Q: The target is a transposase IS30-like HTH domain-containing protein from Bacillota, and the binder is a nanobody.

Target: MRRYKYITFQDRRTLAAAYERGERAADIAERLGVTVATVYRELKRGESTDGSGNVILDRNQRPAYSPVIAQQTVQASFKRRGRTTAESNAGA

Starting nanobody: QVQLQESGGGLVQAGGSLRLSCAVSGITFSKADFYWYRQAPGKQRELVAIIFNNGREFYADSAKGRFTISRDNTKNTVYLQMDNLKPEDTAVYYCNAELNLVEYWGQGTQVTVSS

Backbone model:
């Protein structure tokens, strides 16, 4: 079982390809060696909306997934955690 | 400092209902995503339901149509309404939160469904 911070960009591309083929989240989780919850979290991170706030759907009628958007979302979260880590390093 | 405290578990007859609660403190509740998991003896922990901070919900197949996850931002509490309970729903139920790539876990509450 992997920790959340080990979803690589290659993992995101693998997820994107399987999802585009119509695979279910549980099958993708097995393929990647992660939990199904991790897959659902990743899918949410890679969603986008149109100008009205509606989630953009893919050809399988599911929320579309972008590995690039997901990576950007994770990177933004690391910037916030970076401040917390710097504070912790003061105690090391 | 982050606390997730589950409550509402107990013994119930098959066909009955229970409402689990998860009281949350120490994080920005409205920005967090919440999950219910369960673990029966000798089995792996399994996902039951998800509620994201945008309100979207997902359910495991075993829970669809019988269980409802919800959140109340004014009480900082997540709920799992469990209806038409079956003996196979017997497990320890865990509340889980994710915020900024960090997960937090509650201690679990026992649900026992008698036949």
């Amino acid at each position: 079982m992997r920790r959340y911070k080990y979803i690589t960009f290659q993992d995101r591309r693998t997820l994107a390809a399987a999802y585009e083929r119509g695979e279910r989240a549980a099958d993708i989780a097995e393929r990647l060696g992660v939990t199904v919850a991790t897959v659902y979290r990743e899918l949410k991170r890679g969603e986008s909306t149109d100008g009205s706030g509606n989630v953009i759907l893919d050809r399988n009628q599911r929320p579309a997934y972008s590995p690039v958007i997901a990576q950007q979302t994770v990177q933004a979260s690391f910037k916030r955690r970076g401040r917390t880590t710097a504070e912790s390093n003061a105690g090391a | 400092q982050v606390q997730l405290q589950e409550s509402g578990g107990g013994l119930v007859q098959a066909g009955g209902s229970l409402r689990l609660s998860c009281a949350v403190s120490g994080i920005t509740f409205s920005k967090a995503d919440f999950y219910w998991y369960r673990q029966a003896p000798g089995k792996q922990r399994e996902l039951v339901a998800i509620i994201f901070n945008n309100g979207r919900e997902f359910y495991a197949d075993s829970a669809k149509g019988r269980f409802t996850i919800s959140r109340d931002n004014t009480k900082n509490t997540v709920y799992l309404q469990m209806d038409n309970l079956k003996p196979e729903d017997t497990a320890v139920y865990y509340c889980n939160a994710e915020l900024n790539l960090v997960e937090y876990w509650g201690q679990g509450t026992q649900v026992t469904v008698s036949s």

How does the starting design sit?

A: Its CDRs gather around the target helix carrying Y40, R41, K44 and R45. In sequential rather than antibody numbering, binder I50, F52 and F58 lie against target Y40, while binder D33, E98 and E103 form salt bridges with target K44, R45 and R41, respectively. CDR3 also reaches the target stretch from V74 to R81. All structures and outcomes here are predictions, with no affinity measurements behind them.

Q: What happens with the binder mutations N96K and E98H?

A: In CDR3, N96 only grazes target R41, while E98 rests against it and pairs with target R45. The step brings a large predicted loss, so the starting design remains the parent, the best design so far. No reliable pose emerges. Removing an acid and adding a lysine beside arginines probably turns attraction into repulsion.

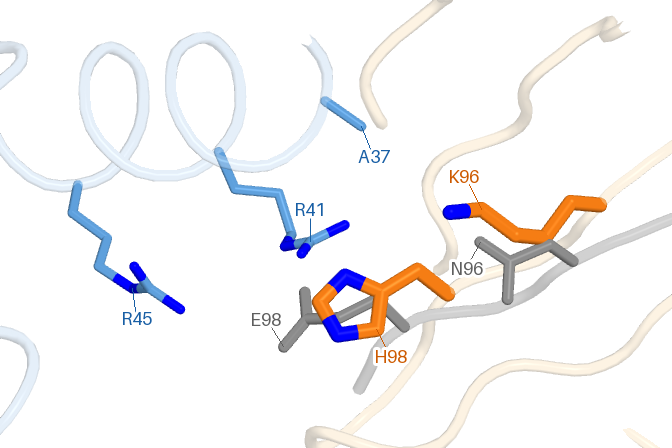
E98H and N96K near target A37, R41 and R45, with old side chains gray, new ones orange and target residues blue. Throughout, dashed lines are the polar contacts of just the one model drawn; the text counts only contacts that most of the models share.

Q: What about N54W with V102D?

A: N54 in CDR2 brushes target K44 and E47, and V102 in CDR3 leans on target R81. Predicted affinity is lower, and the binder's placement is uncertain. Aspartate may be a poor substitute for nonpolar packing, even beside an arginine, or the tryptophan may crowd its surroundings.

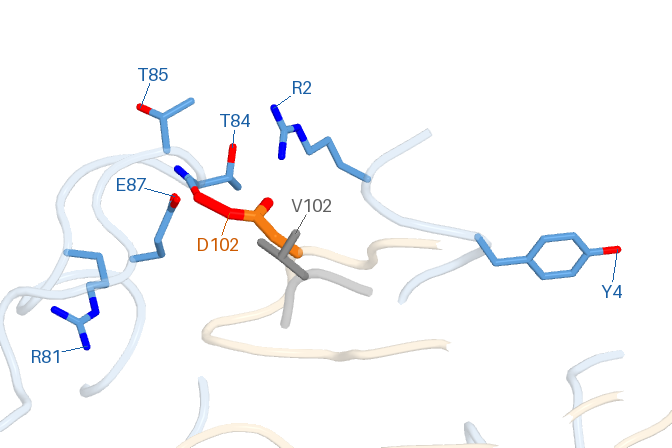
V102D amid target residues including Y4, R81 and E87.

Q: How do D33E and N53Y fare?

A: Both original residues hold target K44, D33 from CDR1 by a salt bridge and N53 from CDR2 by a hydrogen bond. The pair is predicted to destabilize the complex greatly. There is no dependable pose, but larger side chains may not meet the lysine at the same distance and angle.

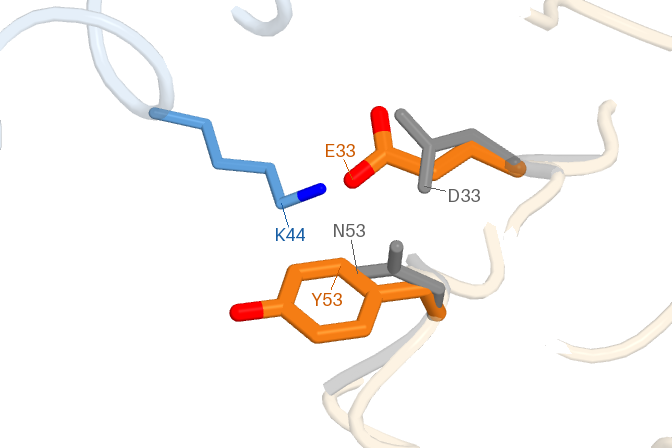
D33E and N53Y beside target K44, overlaid on the parent's pose.

Q: And R56V, N96Y and E98L together?

A: R56 in CDR2 pairs with target E47, N96 skims target R41, and E98 contacts target R41 and R45. The predicted loss is large, with no trustworthy arrangement of the chains. Valine and leucine cannot form salt bridges, a likely cause, though the tyrosine's bulk could also matter.

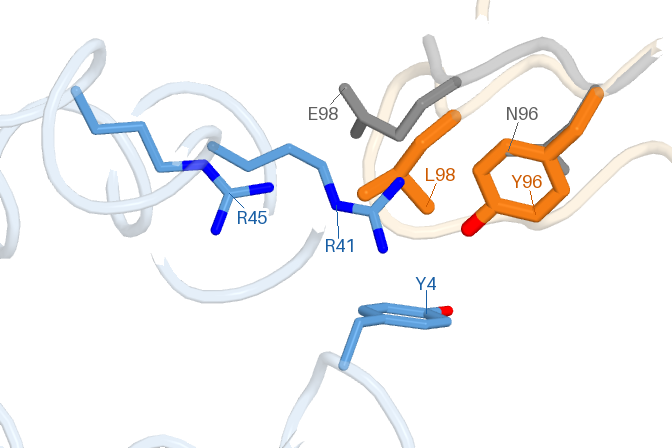
E98L and N96Y on the parent's pose, with target Y4, R41 and R45.

Q: What do Y35K and F52L do?

A: Y35 in CDR1 lies against target R41 and hydrogen bonds to it, while F52 covers target Y40, R41 and K44. Predicted affinity is far lower, and the pose is unresolved. Plausibly, the lysine repels the arginine while losing the aromatic rings thins the packing.

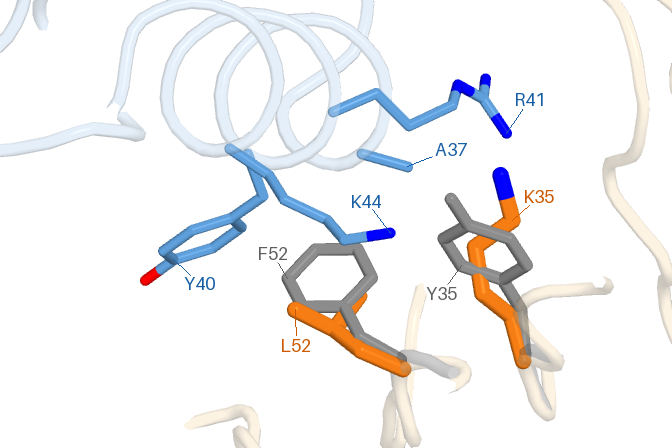
F52L and Y35K on the parent's pose, with target A37, Y40, R41 and K44.

Q: Suppose the same positions take Y35D and F52M?

A: These replace the same rings facing target Y40, R41 and K44. The result is a predicted loss, smaller than the previous one, again without a convincing pose. An acid may suit this basic surface better than lysine, yet still fail to replace the lost packing.

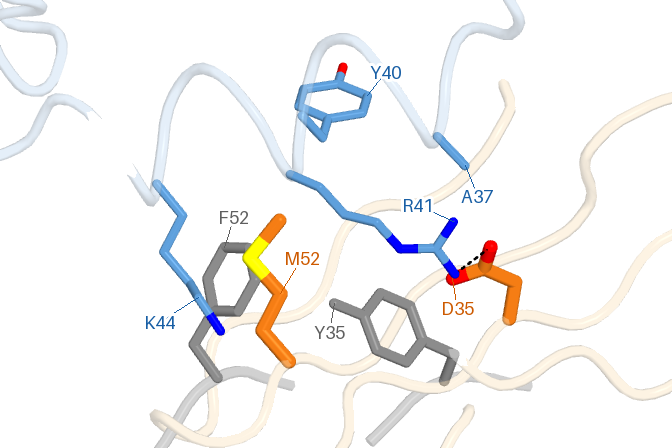
F52M and Y35D near target A37, Y40, R41 and K44.

Q: What comes of F58E with V102I?

A: F58 in CDR2 sits against target Y40, and V102 against target R81. This step gives a predicted gain and becomes the parent. E58 and I102 keep the same partners, so the contacts do not explain the gain. Isoleucine may cover more of the arginine's stem, but neither mutation is tested alone.

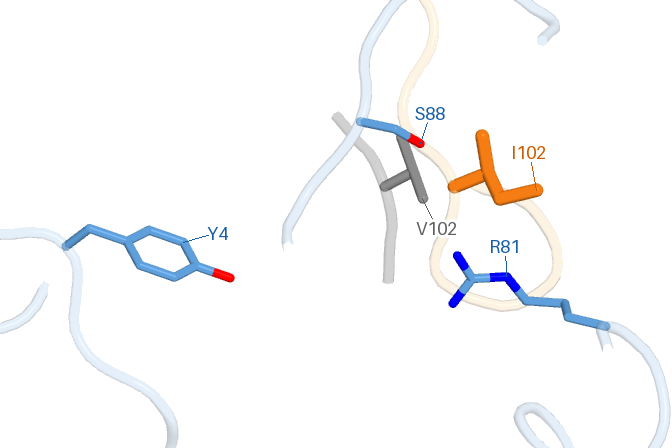
V102I with target Y4, R81 and S88.

Q: How does that parent respond to N53D and E57I?

A: N53 hydrogen bonds to target K44, while E57 in CDR2 has no lasting target contact. Predicted affinity is about the same, and the parent stays. D53 makes a salt bridge with that lysine, and I57 remains unengaged. Losses elsewhere may offset the bridge: binder D61, N96 and L101 let go of target R24, R41 and V74, respectively.

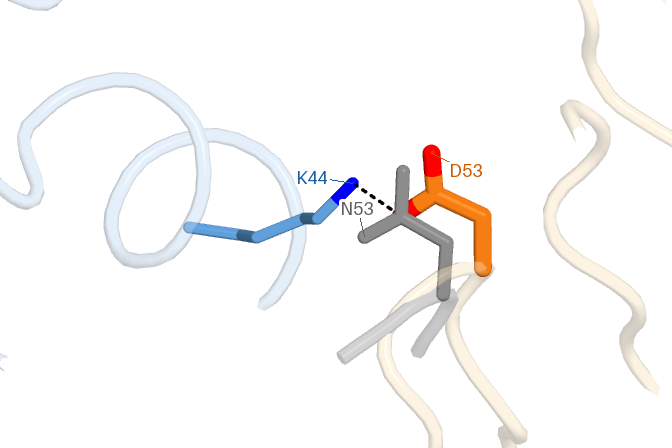
N53D beside target K44.

Q: What if N53D comes with F52W and N100D?

A: In the parent, N53 bonds to target K44 and F52 touches target Y40 and K44. N100 in CDR3 hydrogen bonds to target R80 and meets target R81 through packing and a backbone hydrogen bond. The combination is predicted to stabilize the complex and is carried forward. W52 keeps the ring's partners, D53 pairs with target K44, and D100 forms a salt bridge with target R80 and a backbone hydrogen bond with target S77. Better charge matching and a broader ring may both contribute.

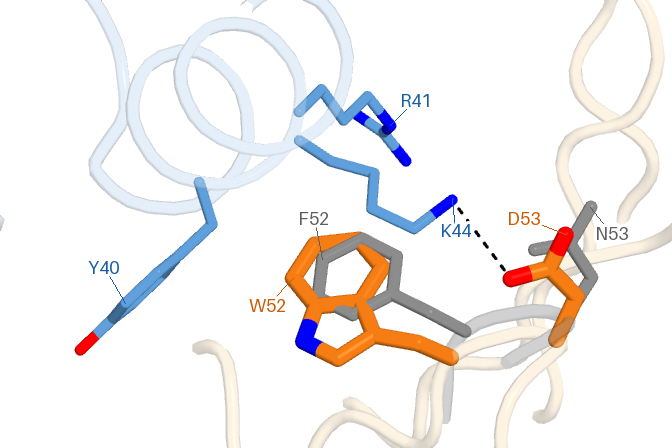
F52W and N53D with target Y40, R41 and K44.

Q: Where do D53E and I102V lead?

A: D53 pairs with target K44, and I102 rests on target R81. Predicted affinity is essentially unchanged, so neither is kept. Both replacements preserve those contacts, although binder D33 loses its bridge to the lysine. These positions seem to tolerate small changes in size, at least together.

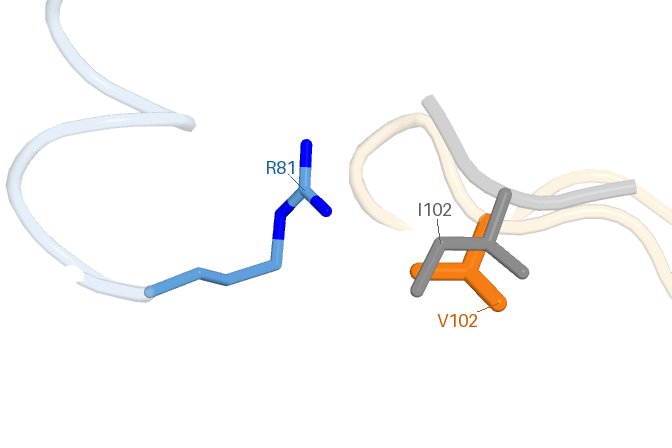
I102V beside target R81.

Q: What is the effect of E58D and E98L?

A: E58 touches target Y40, and E98 now forms salt bridges with target R41 and R45. A large predicted loss follows, leaving no credible pose. Depriving those arginines of their acidic partner is the likelier cause, though shortening E58 may add to it.

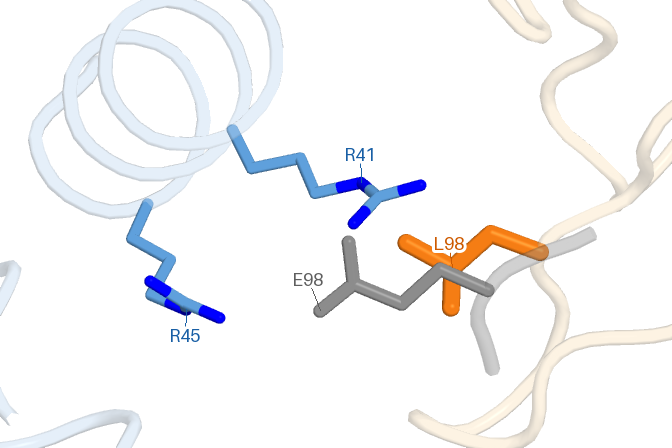
E98L near target R41 and R45.

Q: How about Y35L, N54A and E58K?

A: Y35 packs and hydrogen bonds with target R41, N54 just reaches target V55, and E58 lies on target Y40. Predicted affinity holds level, and the parent is retained. L35 and K58 keep the packing, while A54 has no steady partner. Binder D33 switches from target K44 to R41, perhaps compensating as binder D53 and Y37 lose target K44 and A37. Negative charge at binder position 58 appears dispensable.

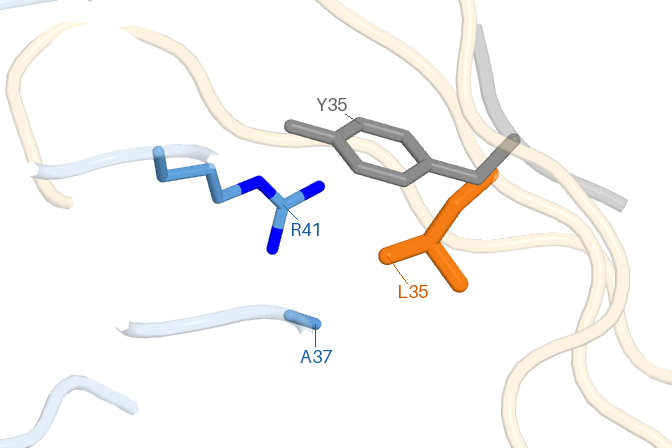
Y35L with target A37 and R41.

Q: What follows from I50T and E98G?

A: I50 in CDR2 presses on target Y40, and E98 holds target R41 and R45. Predicted affinity is much lower, and the binder cannot be placed with confidence. Glycine offers the arginines neither charge nor packing, and threonine presumably covers the tyrosine less well.

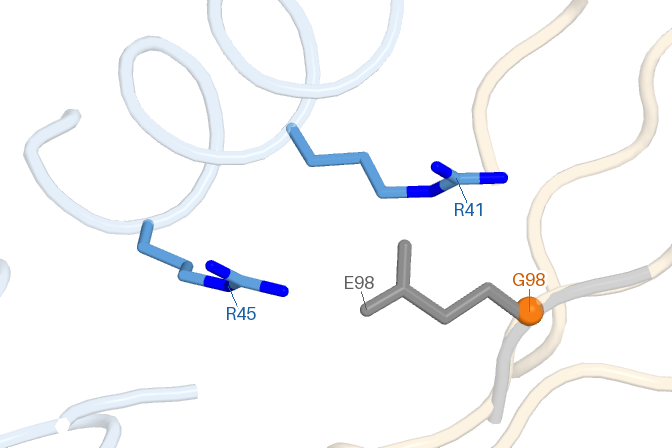
E98G on the parent's pose, with target R41 and R45.

Q: And D33Q with D100S?

A: D33 pairs with target K44, while D100 pairs with target R80 and makes a backbone hydrogen bond with target S77. The step is predicted to destabilize the complex. Q33 scarcely reaches the lysine, and S100 only skirts target S77, R80 and R81. Polarity apparently cannot replace charge at one or both sites.

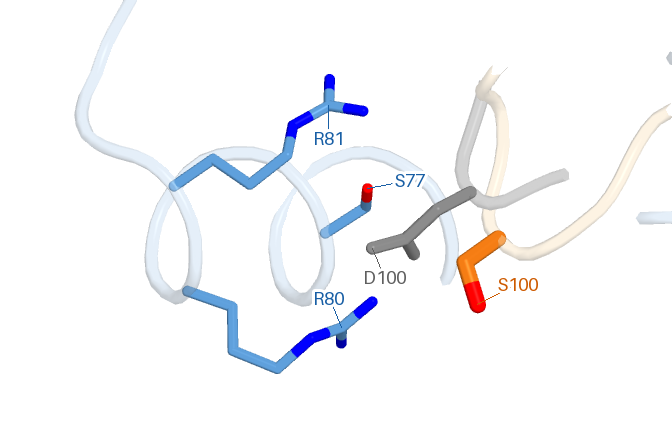
D100S with target S77, R80 and R81.

Q: What do the predictions say about E58D and L101T?

A: E58 contacts target Y40, and L101 in CDR3 nestles among target R45, V74 and S77. There is a predicted loss, and the pose shifts. D58 keeps its partner, but T101 merely grazes target R81. Binder W52 picks up target R41, while binder D33, Y37 and N96 lose target K44, A37 and R41. The leucine may be a hydrophobic anchor that small, polar threonine cannot replace.

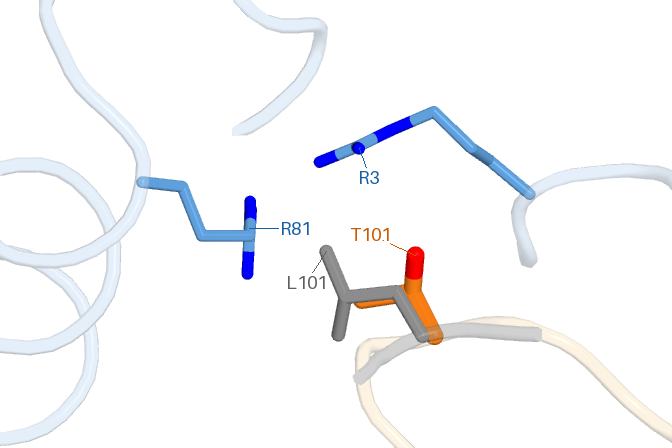
L101T with target R3 and R81, the parent laid onto the new pose.

Q: How do D33E, Y35F and I50F turn out?

A: D33 pairs with target K44, Y35 bonds to and lies against target R41, and I50 touches target Y40. Predicted affinity is far lower, with no reliable pose to inspect. The longer acid or bulkier F50 may fit poorly. The missing hydroxyl is a weaker suspect, since the variant with Y35L copes without it.

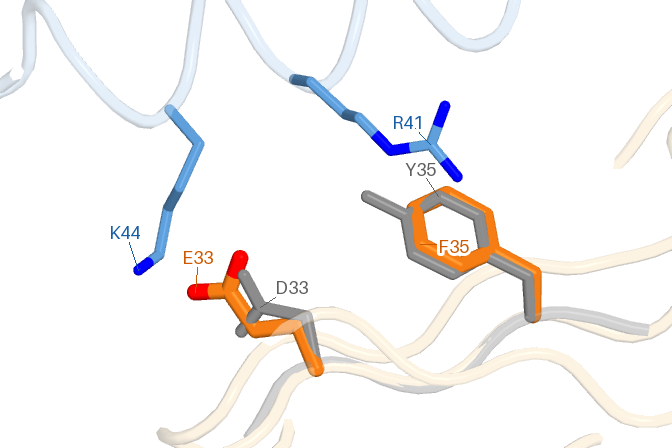
Y35F and D33E on the parent's pose, with target R41 and K44.

Q: What happens with E57I and E103I?

A: E57 has no steady target partner, while E103 in CDR3 lies along target R41 and forms a salt bridge with it. Predicted affinity is higher, making this the parent. I103 packs against target R41 and S88, I57 stays unengaged, and binder Y35 loses its hydrogen bond to the arginine. With binder E98 still supplying charge there, nonpolar cover may be worth more than another acid, though E57I could contribute indirectly.

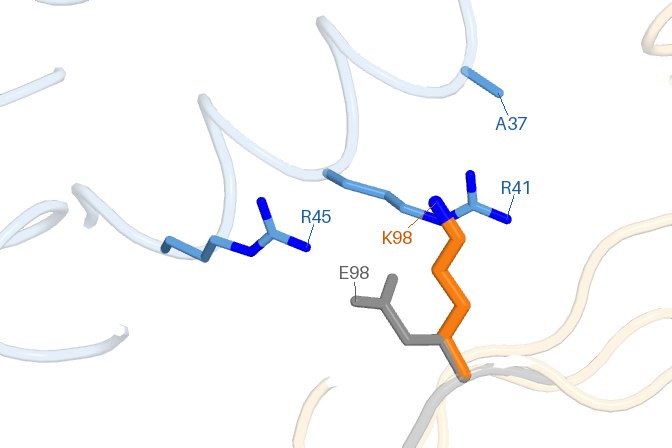
E98K on the parent's pose, with target A37, R41 and R45.



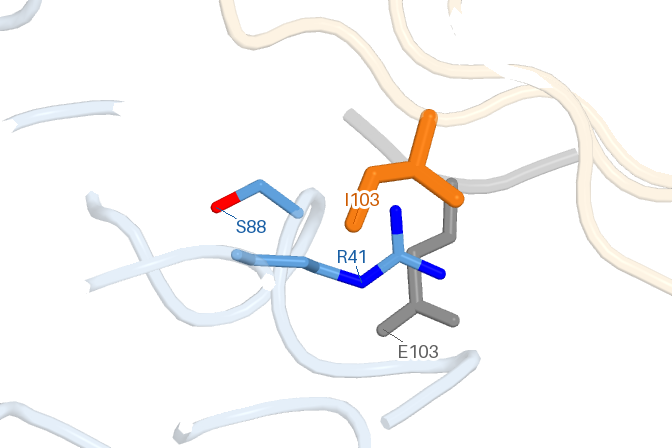
E103I with target R41 and S88.

Q: Just before that step, the previous parent also takes I50V and E98K. How does that variant compare with it?

A: There, I50 rests on target Y40 and E98 pairs with target R41 and R45. The mutations are predicted to destabilize the complex severely and are not carried forward. The pose is unclear, but a lysine facing those arginines is probably repelled.

Q: Which design is best overall?

A: It carries F52W, N53D, E57I, F58E, N100D, V102I and E103I. Its predicted affinity is far higher than the starting design's, and its interface is modelled with moderate confidence.

Final nanobody: QVQLQESGGGLVQAGGSLRLSCAVSGITFSKADFYWYRQAPGKQRELVAIIWDNGRIEYADSAKGRFTISRDNTKNTVYLQMDNLKPEDTAVYYCNAELDLIIYWGQGTQVTVSS

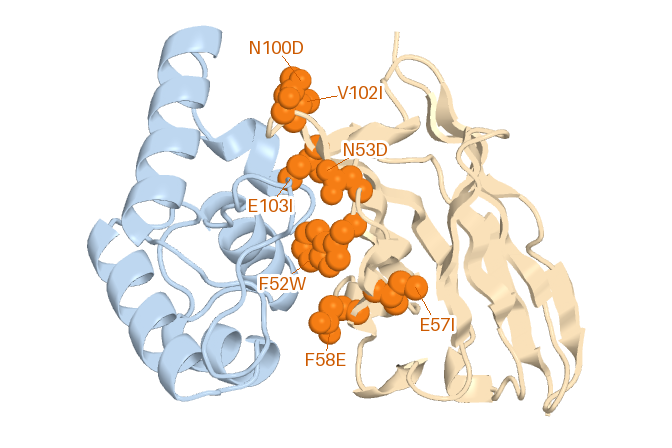
The final complex, with the target pale blue, the binder pale orange and side chains that differ from the start as orange spheres.

Q: What does this target want from a binder?

A: The predictions favor well-placed acids facing its basic residues. Binder E98, against target R41 and R45, is the strongest case: every step replacing it brings a large predicted loss, though always alongside other mutations. Binder D33 and an acid at 53 suit target K44, and binder D100 suits the region around target R80. Binder R56 and D61 add salt bridges to target E47 and R24.

Around those charges, the predictions favor packing: binder I50 and an aromatic at 52 on target Y40, framework L47 on target V36 and A37, and tyrosine or leucine at binder 35 on target R41. Binder L101, I102 and I103 form a hydrophobic run reaching target V74, R81 and S88, while binder 58 accepts either charge. The changes to avoid are those that put lysine beside target R41, strip the acid from binder 98 or from 33 and 100 together, enlarge D33 along with nearby residues, or make the hydrophobic CDR3 run polar.